A lone tryptophan sits near the end of a target helix, at the edge of a nonpolar surface bordered by arginines. The target is the bacterial transcriptional repressor SdpR, and its partner here is a 92-residue minibinder. All structures and effects on binding come from computational prediction, and none has been measured.

Target sequence: MKAPDQAFRALADDTRRSILRLLRDGPLTSGEIADRFDSTWPTISRHLAVLREAGFVVTERHGQEIRYELNSSVFEDLVQHLIEWTRPSSRGGARRVPRPARPRQQEG

Starting binder sequence: SPNKRMAKLIVEIFELVQEMLKIMPQSKRFKKLAREFNEVAVEKIFQLRAEEGPENAVGDEKKEELFELADEGVDNPKVGKIAAEKLKKLVA

Computed backbone of the complex, before any changes:
Amino acid sequence: MKAPDQAFRALADDTRRSILRLLRDGPLTSGEIADRFDSTWPTISRHLAVLREAGFVVTERHGQEIRYELNSSVFEDLVQHLIEWTRPSSRGGARRVPRPARPRQQEG
Amino acid sequence: SPNKRMAKLIVEIFELVQEMLKIMPQSKRFKKLAREFNEVAVEKIFQLRAEEGPENAVGDEKKEELFELADEGVDNPKVGKIAAEKLKKLVA
Repeated sequence: MKAPDQAFRALADDTRRSILRLLRDGPLTSGEIADRFDSTWPTISRHLAVLREAGFVVTERHGQEIRYELNSSVFEDLVQHLIEWTRPSSRGGARRVPRPARPRQQEG
Repeated sequence: SPNKRMAKLIVEIFELVQEMLKIMPQSKRFKKLAREFNEVAVEKIFQLRAEEGPENAVGDEKKEELFELADEGVDNPKVGKIAAEKLKKLVA
């Protein structure tokens, strides 16, 4: 299982998580991102390479510019993997601790 | 102990999922997955505590509180952070 380790390491850094939050509002160039962090362009470029290798961002060429954009589906895939990793095996799962009696909100 | 180490790791992952909820605030599908993860993670932490001995088992009122905070945290990142902090203290 390769994706969970790479994804976990990519998201463990505060700066990389902040970059991803910037990209919520649309694609940005590496220069635009670097301006937001008071960081050098090579430092930001290294963070973006880590995020791209893990699949959290994709690149699109617009003329002579390269723009970085969030890849939202990778977040869903990662959490699905984490559920599977965390859930105990079915052999040992018969005994459950009682959960709160509060009813779940109905969401369509 | 291996159970304590595992519980601490699950809390770190729980914290990461709450941070991802700040990145993906409007995705219904992601919120559904995060809600499922939060439930499974909290349940696993309680299981690991109980396996360390009956004196380490979490009481029903505390379990109810933590499940509720984790569930509310899906829609409110500040509550999700509170849940993570309480879980961190529990496994310390």

In the starting design, the first baseline, binder helix 1 runs from the target's Trp85 past Phe8 and Leu11 to Phe75. A short loop leads into binder helix 2, which follows the target from Glu76 to Arg87.

## Candidate 1: I23Y/L33F

The I23Y/L33F variant is predicted to bind far less strongly than the baseline. Binder Ile23, at the end of helix 1, normally nestles among the target's Leu20, Leu70 and Phe75, while Leu33 in helix 2 meets target Glu76 and Val79. The variant cannot be placed reliably, so its contacts are unknown. Either aromatic ring may be too bulky.

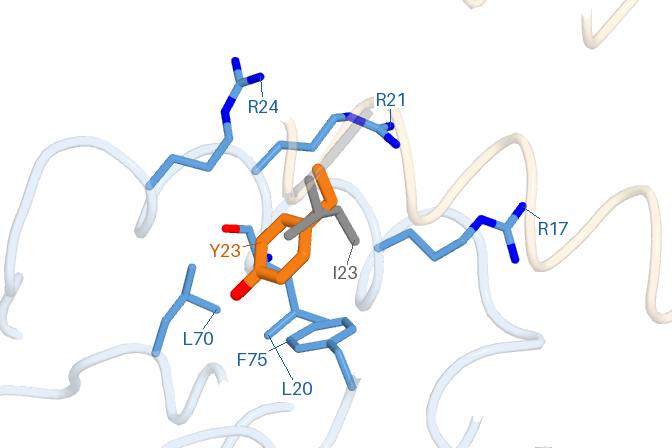
I23Y, laid onto the baseline pose near Leu20, Leu70 and Phe75, with the old side chain gray, the new one orange and target residues blue. These views use one predicted model apiece and draw its polar contacts as dashes; the text follows the consensus of the predictions, so the two can differ.

## Candidate 2: V40N

In silico, V40N should leave affinity about where it is. Val40 in binder helix 2 rests against target Thr86 and Arg87, which asparagine only grazes. Binder Glu39 loses its salt bridge to target Arg99, but binder Glu19 gains one to Arg17, so losses and gains may offset each other. Valine stays.

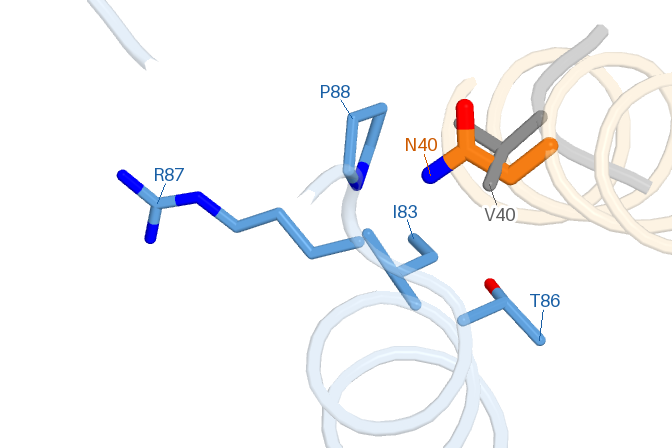
V40N beside target Ile83, Thr86, Arg87 and Pro88.

## Candidate 3: V17A

With V17A in place, the binder roughly matches the baseline in predicted binding. Val17 in helix 1 only brushes the target's Val79 and Leu82, and alanine makes no lasting contact. There seems to be little packing to lose, and the substitution is not kept.

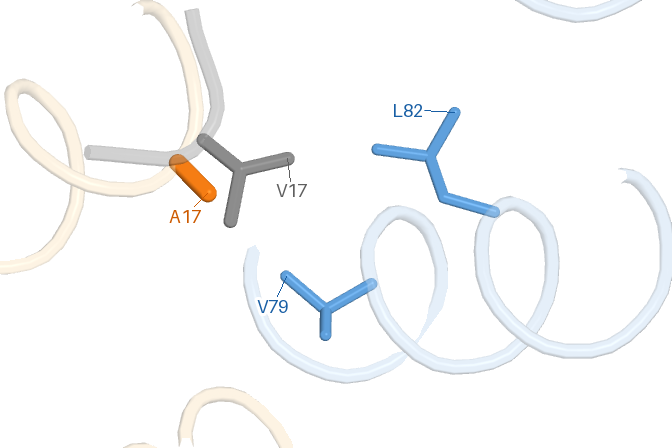
V17A near target Val79 and Leu82.

## Candidate 4: E19M

E19M on the binder: predicted binding is down against the baseline. Glu19 in helix 1 lies along target Arg17 and forms a salt bridge with Arg21. Methionine still touches Arg21 but cannot pair with its charge, a likely disadvantage on this basic patch.

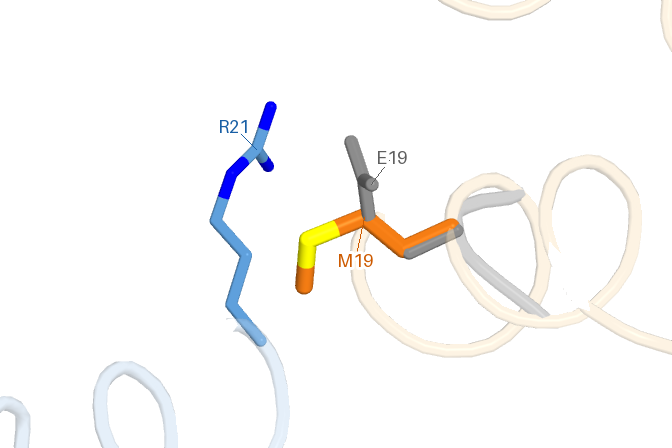
E19M and target Arg21, with the old binder laid onto the new pose.

## Candidate 5: V40K

The V40K variant probably binds less strongly, according to the prediction. Valine's packing against target Thr86 and Arg87 gives way to faint contact with Ile83 and Thr86, and binder Glu39 no longer leans on target Arg99. Since uncharged asparagine is tolerated, the cost may come from placing a positive charge near the target's arginines.

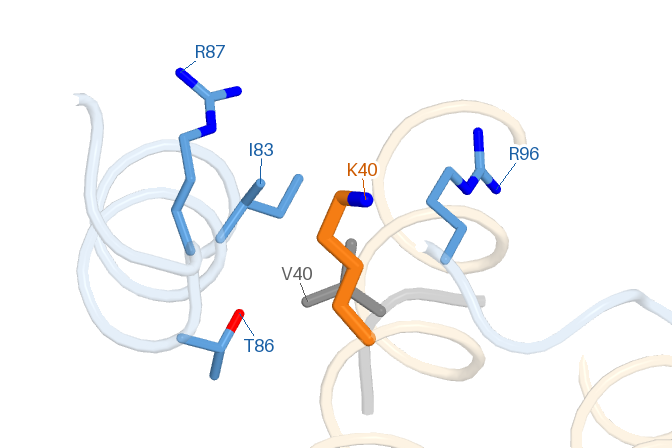
V40K with target Ile83, Thr86, Arg87 and Arg96.

## Candidate 6: M24L

In silico, M24L should raise affinity substantially. Met24, in the binder loop after helix 1, contacts target Ser72 and Phe75, and leucine settles against Phe75. Nearby, binder Glu19 adds a salt bridge to target Arg17 and binder Pro25 meets target Arg24, although binder Glu39 loses its packing against Arg99.

Leucine is branched and less flexible than methionine, so it may seat the loop more firmly against the aromatic ring. This candidate becomes the baseline.

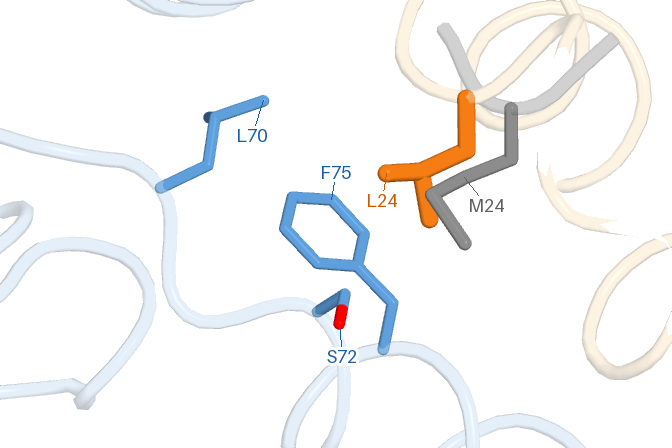
M24L among target Leu70, Ser72 and Phe75.

## Candidate 7: S27Y/R35A

With S27Y/R35A in place, the binder is expected to fall far short of the baseline. Loop residue Ser27 skims target Glu76, whereas tyrosine presses against Ser72. Position 35 in helix 2 has no persistent target contact as either residue.

The binder shifts, losing the hydrogen bond from its Lys22 backbone to target Arg24 and the contact of its Ile23 with Leu70, while its Glu39 pairs with Arg96. The tyrosine may pry the loop out of place, though R35A could also contribute.

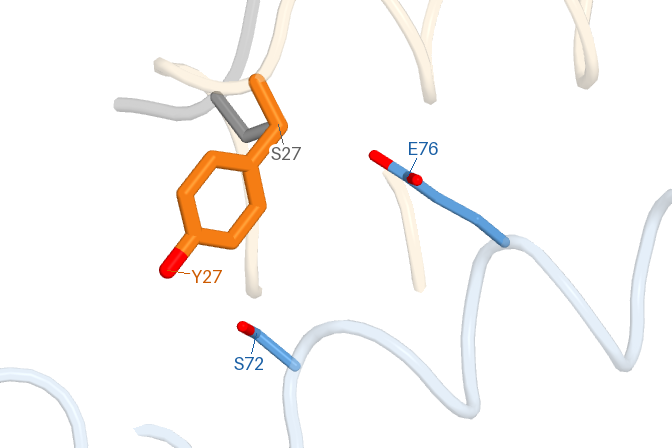
S27Y beside target Ser72 and Glu76.

## Candidate 8: L16V/I23Y

L16V/I23Y on the binder: computed binding is sharply down. Leu16 in helix 1 covers target Phe8 and Leu11, but the shorter valine scarcely reaches Leu11. Tyr23 leaves the target's Leu20, Leu70 and Phe75 for glancing contact with Arg17, Arg21 and Arg24. The binder's polar links to Arg21 and Arg24 break, though its Ser27 gains a hydrogen bond to Glu76.

Both candidates containing Tyr23 fare poorly, which suggests a pocket too tight for the ring, but neither tests it alone.

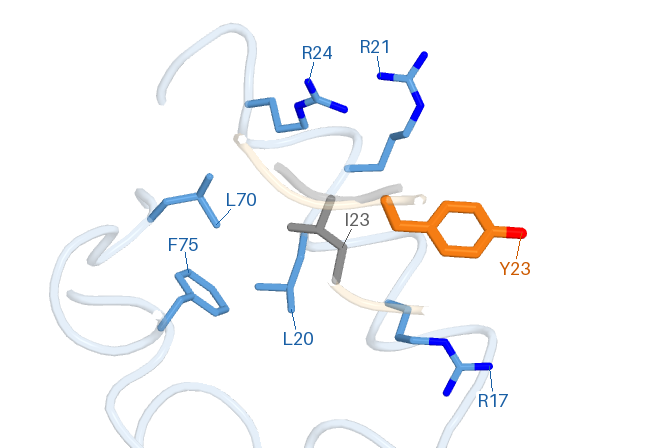
I23Y with target Arg17, Leu20, Arg21, Arg24, Leu70 and Phe75.

## Candidate 9: I10V/Q26K

The I10V/Q26K variant is predicted to bind more strongly. In binder helix 1, Val10 keeps isoleucine's contact with target Trp85. In the binder loop, Gln26 has no regular partner, while Lys26 forms a salt bridge with target Asp25. That charge pair is a plausible explanation, but the effects cannot be separated. Both substitutions join M24L in the baseline.

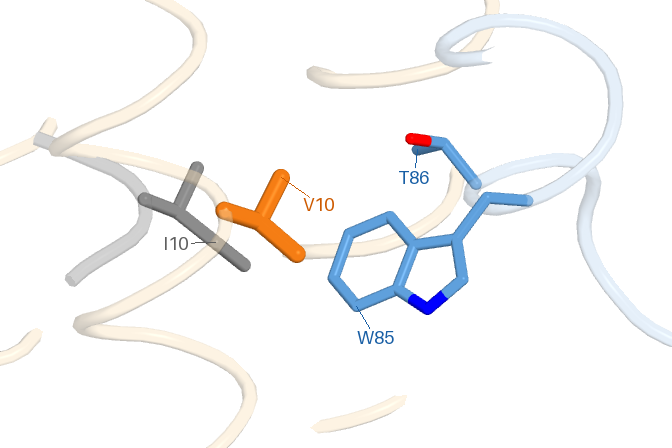
I10V next to target Trp85 and Thr86.

## Candidate 10: V40N

In silico, V40N should make little difference to the updated baseline's affinity. This time asparagine hydrogen-bonds to the backbone of target Ile83 and retains contact with Thr86. Valine's contact with Arg87 goes, as does the salt bridge from binder Glu36 to that arginine. The exchange looks even, and Val40 remains.

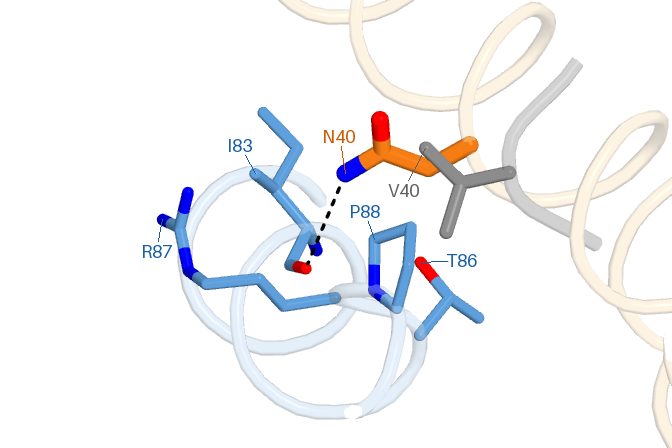
V40N among target Ile83, Thr86, Arg87 and Pro88.

## Candidate 11: V17I/V40M

With V17I/V40M in place, the binder underperforms the baseline by a wide predicted margin. Ile17 meets target Val79 more fully than valine does, and Met40 adds target Ile83 to Thr86 and Arg87. However, binder Met20 loses its hold on Val79. The larger side chains may disturb existing packing, though the contacts do not fully explain so large a drop.

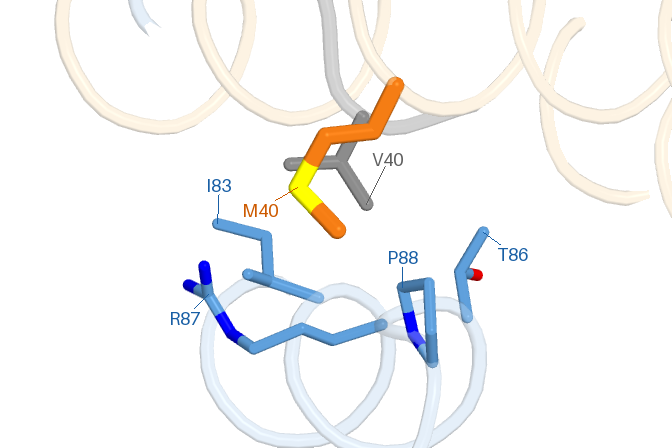
V40M beside target Ile83, Thr86, Arg87 and Pro88.

## Candidate 12: K22E/K44R

K22E/K44R on the binder: modelled binding is flat against the baseline. Position 22 in helix 1 hydrogen-bonds to target Arg24 through its backbone, which presumably lets the bond survive a charge reversal. In helix 2, Arg44 keeps lysine's contact with target Thr86 and also reaches Pro88. Neither substitution is carried forward.

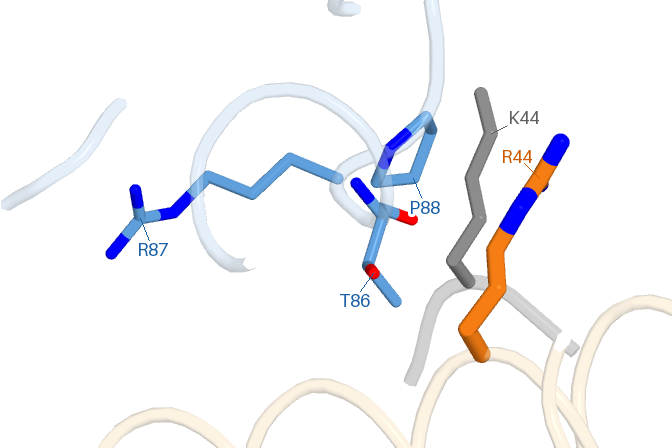
K44R near target Thr86, Arg87 and Pro88.

## Candidate 13: P25T

The P25T variant is expected to bind about as strongly as the baseline. Pro25 in the binder loop rests on target Arg24, which threonine hardly reaches. Binder Glu19 loses its salt bridge to target Arg21, while Phe67 in binder helix 3 picks up Arg99. The lost contacts appear dispensable in this setting, and proline stays.

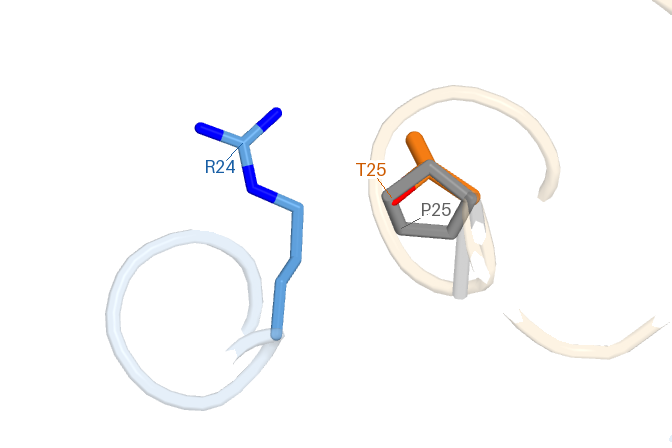
P25T next to target Arg24.

## Candidate 14: E19W/L24H

In silico, E19W/L24H should lower affinity greatly. Binder Trp19 spreads over target Leu11, Arg17 and Leu20 but gives up glutamate's salt bridges to Arg17 and Arg21. Binder Leu24 touches target Ser72 and Phe75 in this baseline, and the more polar histidine keeps only Ser72.

Binder Ile13 also parts from target Phe8, and binder Met20 from Leu11 and Val79. Lost charge pairing and loosened nonpolar packing may both contribute.

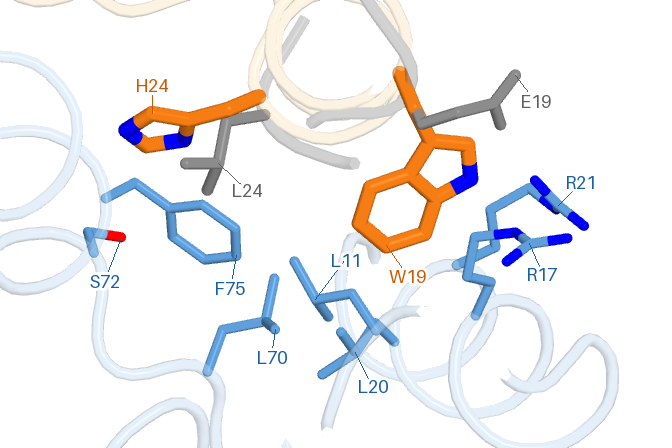
E19W/L24H with target Leu11, Arg17, Leu20, Arg21, Ser72 and Phe75.

## Candidate 15: I13K

With I13K in place, the binder is predicted to outperform the baseline. Ile13 in helix 1 sits among target Phe8, Leu82 and Trp85, and lysine keeps the same partners, presumably through the hydrocarbon part of its long side chain. Farther along, binder Ile23 gains contact with target Arg21.

The lysine forms no salt bridge, so the contacts leave the gain largely unexplained. I13K enters the baseline.

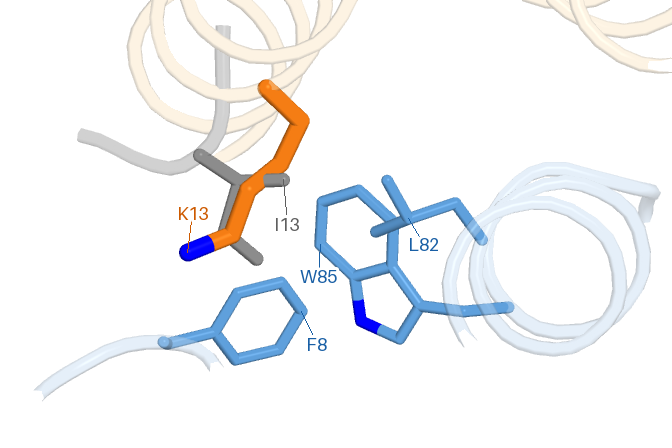
I13K among target Phe8, Leu82 and Trp85.

## Candidate 16: K44S

K44S on the binder: predicted binding is level with the baseline. Lys44 in helix 2 lies against target Thr86, whereas serine hydrogen-bonds to Arg91. As with arginine here, the result suggests a tolerant position at the edge of the interface. Lysine is retained.

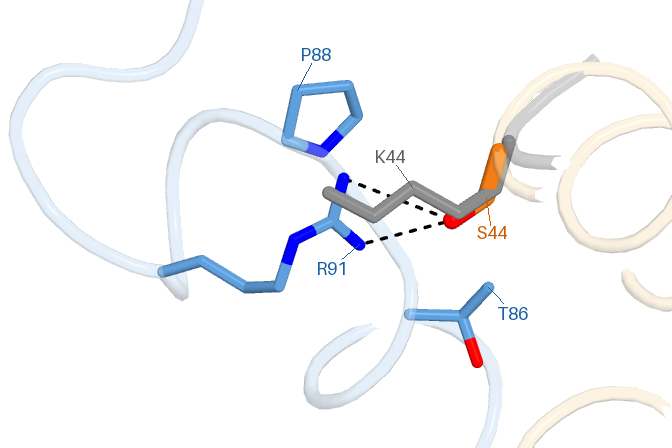
K44S with target Thr86, Pro88 and Arg91.

## Candidate 17: A41T

The A41T variant probably binds as strongly as the baseline, by the computed comparison. Alanine and threonine at this helix 2 position both make only marginal contact with target Thr86. The added hydroxyl finds no evident partner on the target, and the baseline stands.

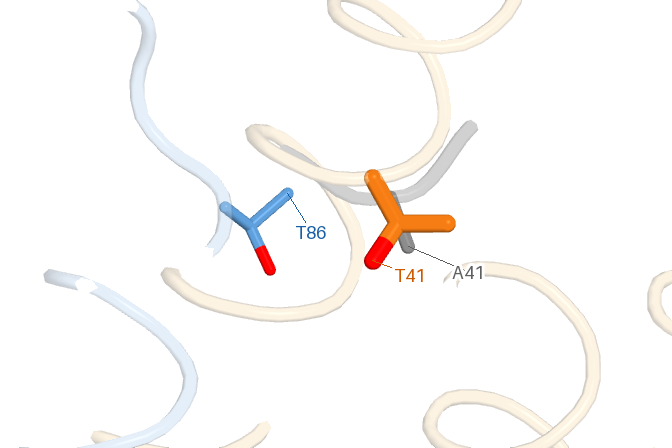
A41T near target Thr86.

## What SdpR wants from a binder

The best design is candidate 15, which carries I10V/I13K/M24L/Q26K and is predicted to bind far more strongly than the start.

Final binder sequence: SPNKRMAKLVVEKFELVQEMLKILPKSKRFKKLAREFNEVAVEKIFQLRAEEGPENAVGDEKKEELFELADEGVDNPKVGKIAAEKLKKLVA

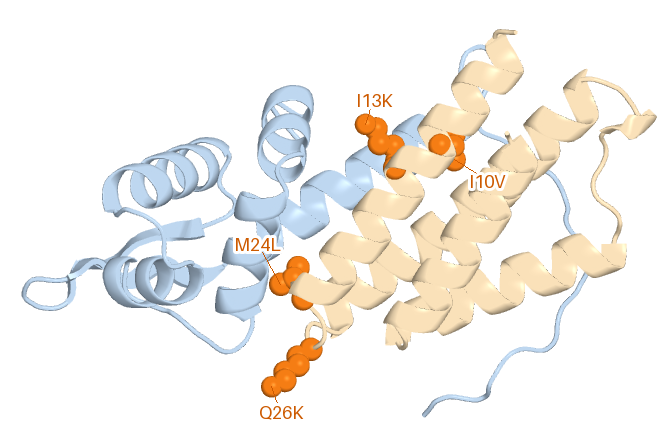
The final complex, with the target pale blue, the binder pale orange and the side chains that differ from the start shown as orange spheres.

The final interface is modelled with confidence, and the predictions favor a closely fitted nonpolar core. Binder Met6, Leu9, Val10 and Lys13 gather around target Trp85, with lysine preferred to isoleucine at 13. Binder Leu16 and Met20 cover the area around target Leu11, while Ile23 and Leu24 supply branched aliphatic side chains against target Phe75. Leucine at 24 gives the largest predicted gain. In binder helix 2, Phe30, Leu33 and Phe37 extend the core along target Val79, Leu82 and Ile83, although none is varied alone.

Around the core, the predictions favor complementary charges. The binder's Glu19, Glu36, Glu39 and Glu43 face target arginines, and its Lys26 and Arg29 face target Asp25 and Glu76. Of these, only Glu19 is tested by itself. Binder position 40 accepts valine or asparagine, and positions 22, 25, 41 and 44 tolerate the substitutions tried.

The predictions disfavor removing the acid at binder position 19 or placing lysine at 40. With less certainty, since the evidence comes from paired substitutions, they also argue against aromatic rings at 23, 24, 27 and 33, extra bulk at 17 and 40, and a shorter side chain at 16.